User: Which surface of the bacterial methylated-DNA--protein-cysteine methyltransferase does this 94-residue minibinder cover?

Target: MTVPNLFEQVYGLVRQVPSGRVVTYGQVAWALGRPRIARQVGWAMRACPNDVPWHRVVNGQGRLSTRPKIGNVNPQRMLLEAEGVHFELDGRIDLVVYGWDGWQQG

Starting binder: MSKEELKREIRKALREFEKDMLRKVKEVVENPKVSPKDLRDILSEVPKFYDFKGDVEAEIDDMTKEQLEDILELIKGMHERVRRMYREIMRRAQ

In silico complex, binder last:
Amino acid sequence: MTVPNLFEQVYGLVRQVPSGRVVTYGQVAWALGRPRIARQVGWAMRACPNDVPWHRVVNGQGRLSTRPKIGNVNPQRMLLEAEGVHFELDGRIDLVVYGWDGWQQG
Amino acid sequence: MSKEELKREIRKALREFEKDMLRKVKEVVENPKVSPKDLRDILSEVPKFYDFKGDVEAEIDDMTKEQLEDILELIKGMHERVRRMYREIMRRAQ
Repeated sequence: MTVPNLFEQVYGLVRQVPSGRVVTYGQVAWALGRPRIARQVGWAMRACPNDVPWHRVVNGQGRLSTRPKIGNVNPQRMLLEAEGVHFELDGRIDLVVYGWDGWQQG
Repeated sequence: MSKEELKREIRKALREFEKDMLRKVKEVVENPKVSPKDLRDILSEVPKFYDFKGDVEAEIDDMTKEQLEDILELIKGMHERVRRMYREIMRRAQ
């Protein structure tokens, strides 16, 4: 039995976020009891295993944190739109509609 | 451990991971018994590493000690994942 390191805990929480819903970096950090590590959550999303739905993690204003790739394609937006997430005209996601507020402890 | 010692450890860990990753990827690419899925899985780790390395190098001088400790842990975790992936791929390929 091993205690998961910080980033394994981050991945475990993000795996629970359902399709068509989003959470913020701050929400993940808060769920771990470490509200000041939102930036580390961001690093983890760049480094995560392939089965982690990193695209469902956005900033506190509902904006995508990932820089657009060359050619005007934003893969995070494409993945979220495929899951039914609607983007406002200014590029934000309405966190009242799409925000996920549930985590089981762990 | 001081911030300067942590920065040195981070740079060392990145170099060691890069070297080991590229060697393992080459071995996988050169093994004809590796499945296309396993090949894609390990190859996907290469752009993740270089994107992450670039972010770390751009920010390392502005990180707190706690952030440096977290980044070092993250690097070691990424490296261990690649090592585990490599072992499983090669076991399946005989």

Model: It covers a mostly helical patch where the target's Phe7, Trp43 and Ala47 offer nonpolar surface. Around them lie the target's Arg39, Gln40 and Arg46, and a loop running from Cys48 to Asn50. The binder meets this patch mainly with its second and third helices. All structures here are computed, and each mutation's effect is deduced from how a prediction rates the interface, not from measurement.

Each candidate is compared with the parent, the best design up to that point.

User: What happens with the binder's Glu59 to Leu?

Model: Predicted affinity falls sharply. Glu59, in the second helix, forms a salt bridge with the target's Arg39 and a hydrogen bond with its Trp43. Leucine can make neither, which may account for the loss, but the candidate cannot be placed reliably on the target, so its contacts are unknown.

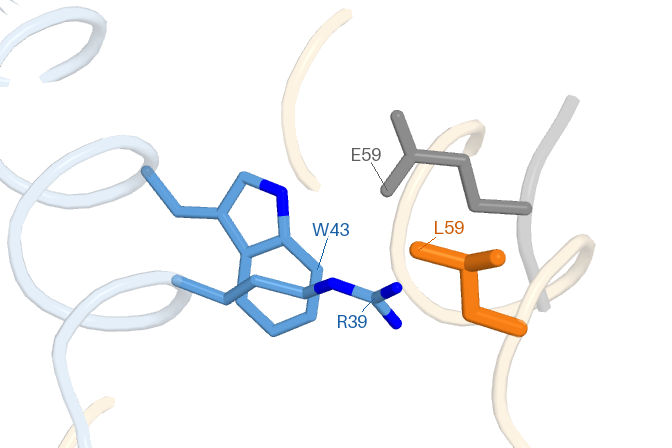
Binder Glu59 to Leu, with the old side chain in gray, the new one in orange, and target Arg39 and Trp43 in blue. These views use one predicted model apiece and draw its polar contacts as dashes; only those that persist from model to model count as bonds in the text.

User: And Glu59 to Tyr?

Model: This is predicted to weaken binding. Tyrosine only grazes the target's Arg39 and loses the hydrogen bond to its Trp43. A neutral hydroxyl on a bulky ring seems a poor substitute for a carboxylate beside arginine.

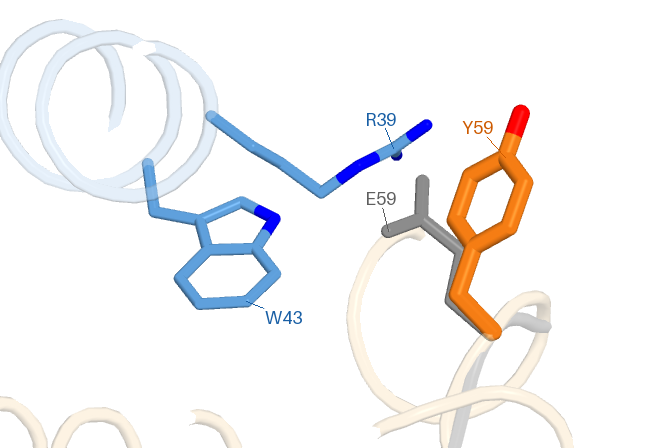
Binder Glu59 to Tyr, beside target Arg39 and Trp43.

User: What about Met78 to Leu, in the binder's third helix?

Model: It is predicted to be severely damaging. Met78 rests against the target's Ala47, whereas the leucine candidate has no dependable bound arrangement. Leucine is similarly hydrophobic but shorter and branched, so reach or shape may matter, though there are no new contacts to confirm this.

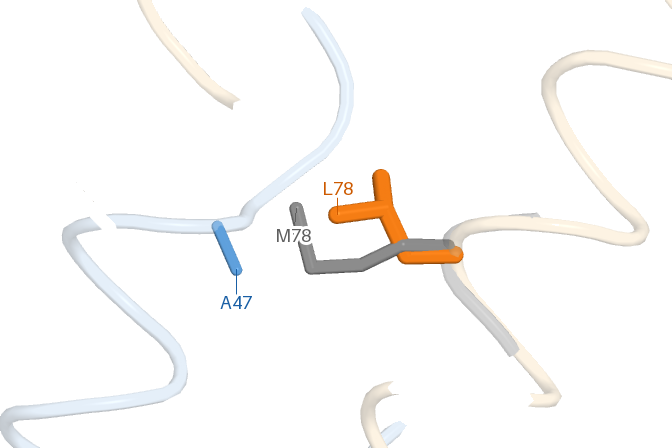
Binder Met78 to Leu, overlaid on the parent's pose near target Ala47.

User: How does the binder's Asp70 to Glu fare?

Model: It is computed to be unfavorable. Either acid at this third-helix position touches the target's Phe7 and hydrogen-bonds to its Gln40. The differences appear around the target's Trp43: binder Gln67 loses contact with it, and binder Glu59 now leans on it without a hydrogen bond. The longer side chain may shift how the helices sit.

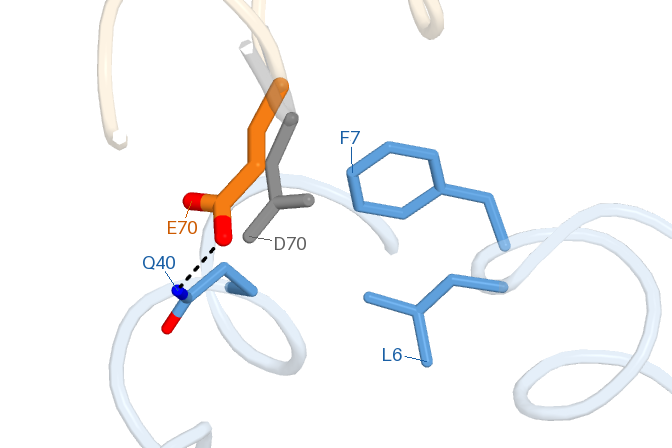
Binder Asp70 to Glu, with target Leu6, Phe7 and Gln40.

User: What does Leu74 to Phe do in the same helix?

Model: Predicted affinity falls. Leu74 nestles among the target's Phe7, Trp43 and Ala47, and phenylalanine keeps these partners while also reaching the target's Ala44. The contacts alone do not explain the decline; perhaps the larger, rigid ring fits less comfortably.

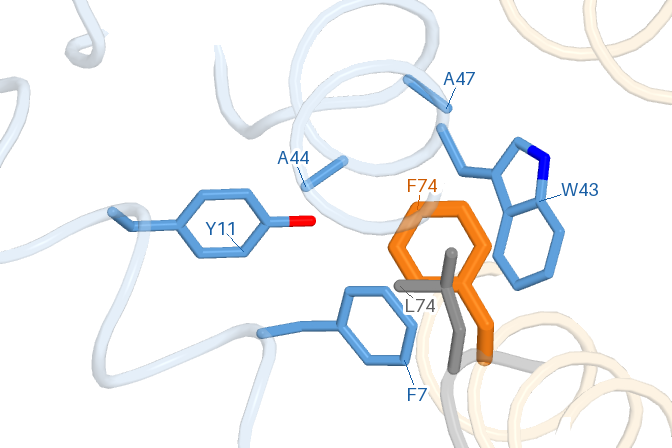
Binder Leu74 to Phe, among target Phe7, Tyr11, Trp43, Ala44 and Ala47.

User: And the binder's Ile71 to Met?

Model: This is predicted to strengthen binding greatly, and the candidate becomes the parent. Both side chains reach from the third helix to the target's Trp43, but flexible, unbranched methionine may follow the indole ring more closely. Methionine also generally suits helices better than isoleucine. Nearby, binder Gln67 gains a hydrogen bond to target Arg39, which could contribute.

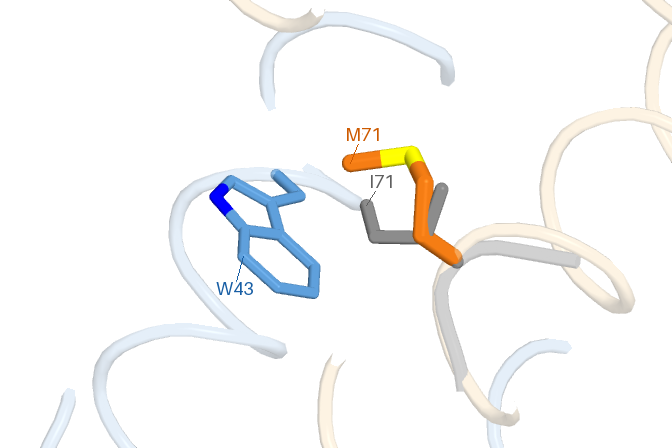
Binder Ile71 to Met, next to target Trp43.

User: With Met71 in place, what about the binder's Lys48 to Leu?

Model: It is computed to be highly unfavorable. In the parent, this second-helix lysine lies against the target's Ala47 and hydrogen-bonds to its Asn50 and the backbone of its Cys48. With leucine, the binder's placement becomes uncertain. A plausible reason is that lysine's amino group fastens the binder to the target loop, which a hydrocarbon cannot do in the same way.

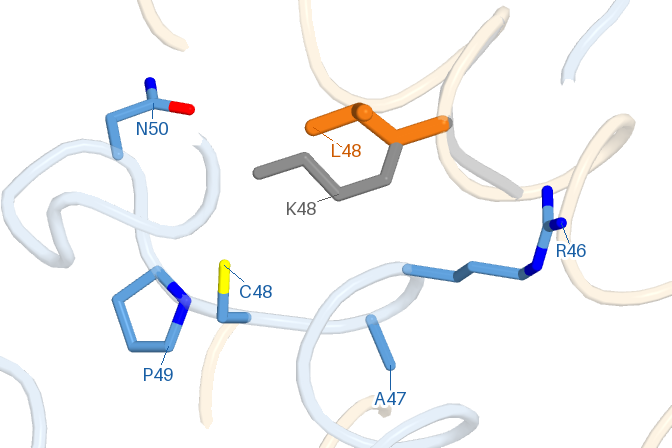
Binder Lys48 to Leu, overlaid on the parent's pose beside target Ala47, Cys48 and Asn50.

User: What if the binder takes Ser44 to Asn together with Asp70 to Phe?

Model: Predicted affinity is essentially unchanged, so the parent stays. In the second helix, Ser44 hydrogen-bonds to target Asn50, while asparagine finds no lasting partner. Phe70 gives up the hydrogen bond to target Gln40 but spreads across the target's Leu6, Phe7, Gln40 and Trp43. Elsewhere, binder Lys48, Gln67 and Glu73 lose their respective contacts with target Ala47, Arg39 and Asn5. Gains and losses may cancel.

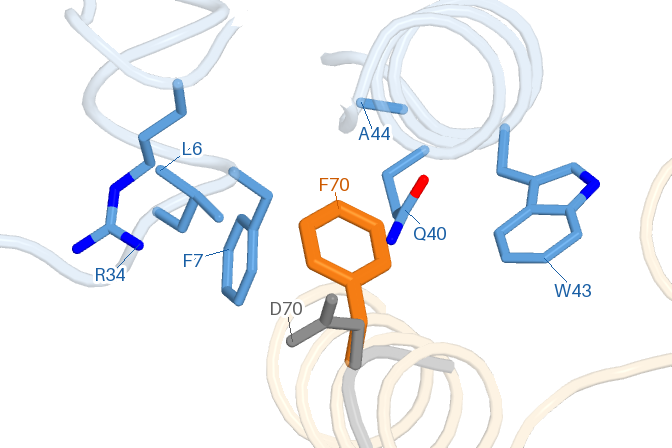
Binder Asp70 to Phe, with target Leu6, Phe7, Gln40 and Trp43.

User: How about the binder's Ser44 to Thr with Phe52 to Trp?

Model: Together they are predicted to weaken binding substantially. Threonine loses serine's hydrogen bond to target Asn50. Trp52, in the second helix, keeps phenylalanine's contact with target Ala47 and extends to target Arg46, against which binder Asp55 no longer nestles. Binder Asp51 and Asp55 gain salt bridges to target Lys69 and Arg67, respectively, apparently without compensating. The indole may crowd the site, but neither mutation can be blamed individually.

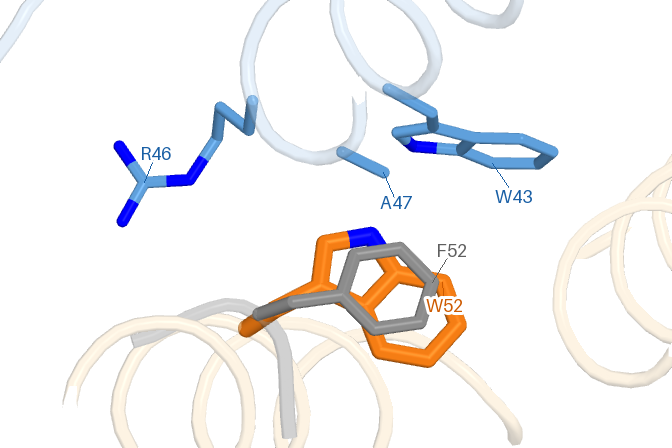
Binder Phe52 to Trp, near target Trp43, Arg46 and Ala47.

User: What does the binder's Asp70 to Leu do?

Model: Predicted affinity drops steeply. Leucine touches the target's Leu6, Phe7 and Gln40, but the hydrogen bond to Gln40 disappears, as does the one between binder Gln67 and target Arg39. The candidate with Phe70 loses these too, yet its ring reaches target Trp43. Leucine may pay the same price with less packing in return.

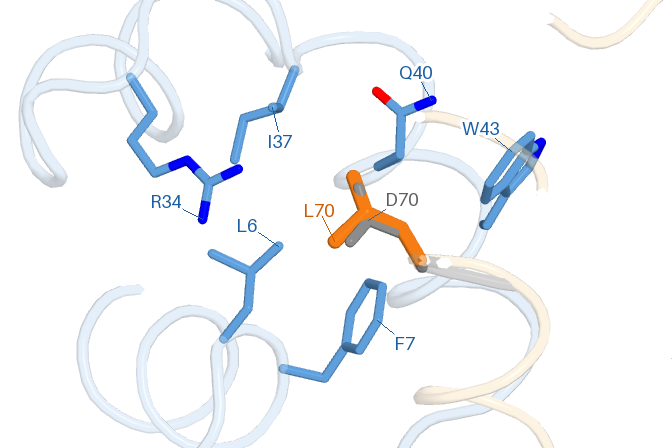
Binder Asp70 to Leu, with target Leu6, Phe7, Gln40 and Trp43.

User: And Asp55 to Ile, in the binder's second helix?

Model: It is predicted to be advantageous, and Ile55 joins Met71 in the parent. Aspartate lies against the target's Arg46 and forms a salt bridge with it. Isoleucine keeps the close contact, while binder Asp51 takes over the salt bridge. Arginine has a hydrocarbon stem as well as a charged tip, so the new arrangement may serve both parts.

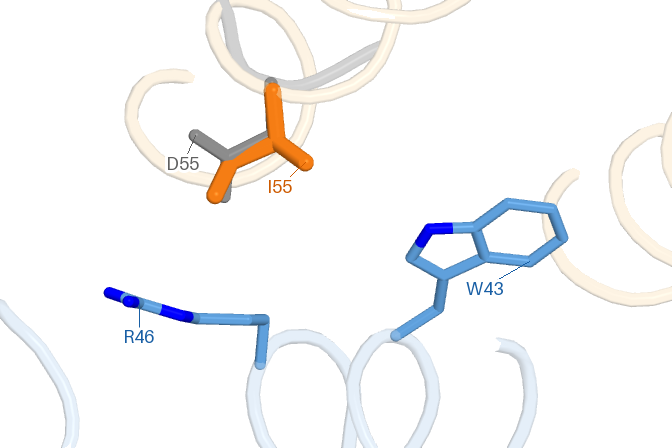
Binder Asp55 to Ile, beside target Trp43 and Arg46.

User: How does this parent respond to Glu59 to Ala?

Model: The mutation is predicted to be very damaging. Glutamate lies along the target's Arg39 and pairs with its charge, whereas alanine makes no persistent contact with the target. Binder Gln67 also loses its hydrogen bond to that arginine. Taken with leucine and tyrosine, this suggests that the position needs its negative charge, whatever the size of the replacement.

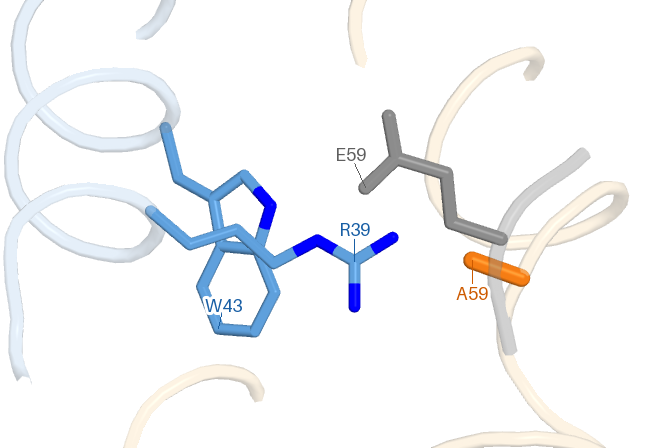
Binder Glu59 to Ala, with target Arg39 and Trp43.

User: What about the binder's Glu66 to Gln?

Model: It is predicted to be tolerated, with no clear change, and is not carried forward. Glu66, in the third helix, forms a salt bridge with Arg34 in a target loop, and glutamine holds no stable contact. That pairing seems to add little, perhaps because water competes for both charges.

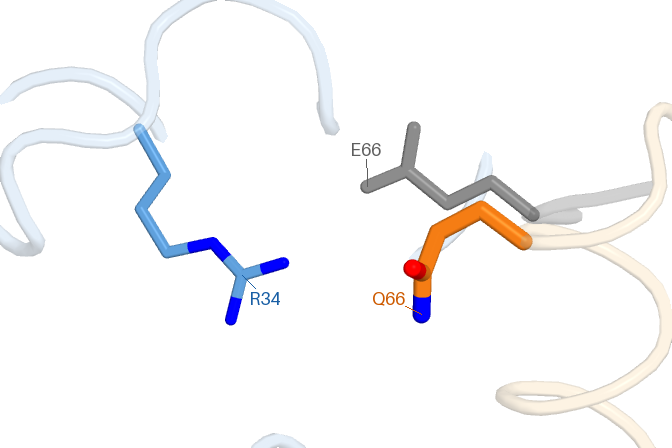
Binder Glu66 to Gln, near target Arg34.

User: And Glu73 to Thr with Leu74 to Trp, both in that helix?

Model: The pair is computed to be strongly unfavorable. Threonine loses glutamate's contact with target Asn5. Tryptophan still meets the target's Phe7 and Trp43 but trades its Ala47 for its Ala44. Binder Phe52, Gln67 and Asp70 also let go of target Ala47, Arg39 and Phe7, respectively. A large ring may wedge the surfaces apart, which would fit the outcome for Phe74, although threonine's share is unknown.

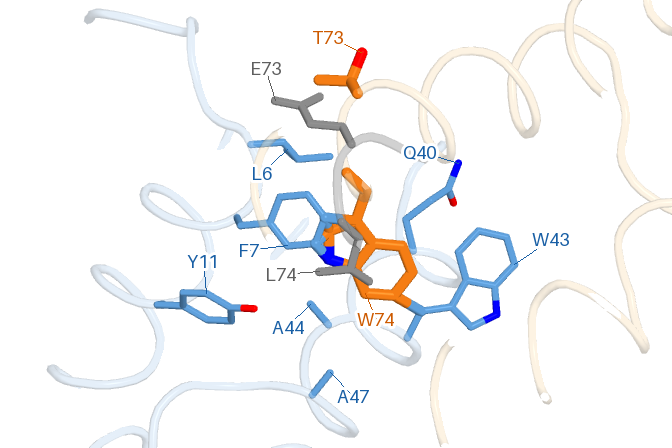
Binder Leu74 to Trp and Glu73 to Thr, with target Phe7, Trp43, Ala44 and Ala47.

User: What happens with the binder's Phe52 to Ile and Asp70 to Phe?

Model: Predicted affinity rises, and both mutations enter the parent. Ile52 keeps the contact with target Ala47 and adds target Trp43. Phe70 exchanges aspartate's hydrogen bond for broader coverage of the target's Leu6, Phe7, Gln40 and Trp43. Binder Ile55 moves from target Arg46 to Trp43, while binder Asp51 and Gln67 settle against target Arg46 and Gln40, respectively.

Hydrogen bonds from binder Glu59 to target Trp43 and from binder Gln67 to target Arg39 are lost. A fuller nonpolar enclosure of the tryptophan may outweigh them, but the credit belongs to the pair.

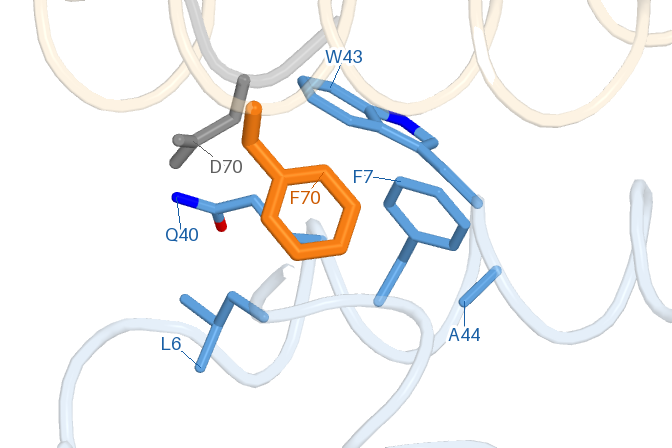
Binder Asp70 to Phe, among target Leu6, Phe7, Gln40, Trp43 and Ala44.

User: What does the binder's Ser44 to Asn do alone?

Model: It is computed to be about neutral, so serine stays. Serine's hydrogen bond to target Asn50 gives way to a glancing touch, suggesting that this bond contributes little in this parent.

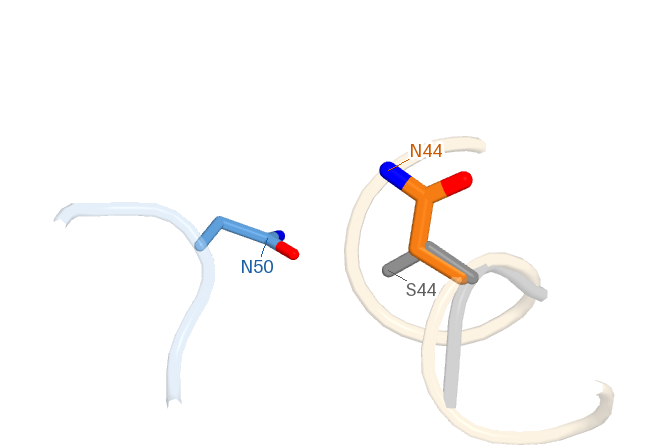
Binder Ser44 to Asn, beside target Asn50.

User: Which design ranks best overall?

Model: The one carrying Phe52 to Ile, Asp55 to Ile, Asp70 to Phe and Ile71 to Met. It is predicted to bind far more strongly than the start, and its interface is modelled with confidence.

Its sequence: MSKEELKREIRKALREFEKDMLRKVKEVVENPKVSPKDLRDILSEVPKFYDIKGIVEAEIDDMTKEQLEFMLELIKGMHERVRRMYREIMRRAQ

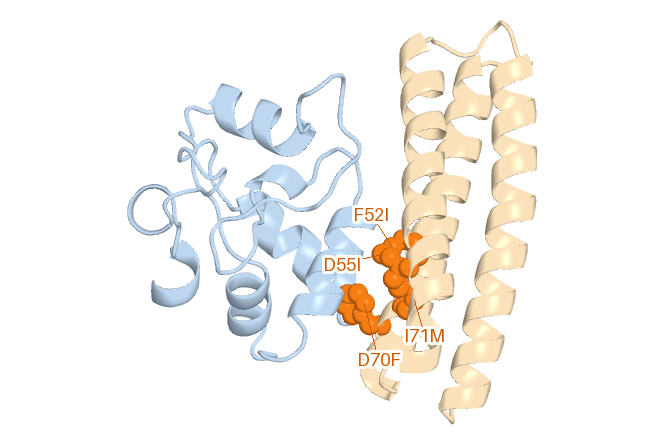
The whole final complex, with the target in pale blue, the binder in pale orange and the side chains that differ from the start as orange spheres.

User: What does this target want from a binder?

Model: The predictions favor a closely fitted hydrophobic surface around the target's Trp43, extending to its Phe7 and Ala47. On the binder, that means flexible methionines at 71 and 78, a moderately sized leucine at 74, isoleucine at 55, and isoleucine at 52 combined with phenylalanine at 70.

They also favor polar anchors around this patch: binder Glu59 facing target Arg39, and binder Lys48 hydrogen-bonding to the target's Cys48 backbone and Asn50. Binder Asp51 pairs with target Arg46 and binder Arg81 bonds to the backbone of target Ala47, though no candidate tests either position. Binder Ser44 and Glu66 appear less important.

The predictions argue against removing the binder's charges at 48 or 59, placing aromatic rings at 74, using glutamate at 70, or combining Thr44 with Trp52. Leucine at 70 or 78 is also computed to be costly, so a side chain on this surface seems to need a matching shape as well as nonpolar character.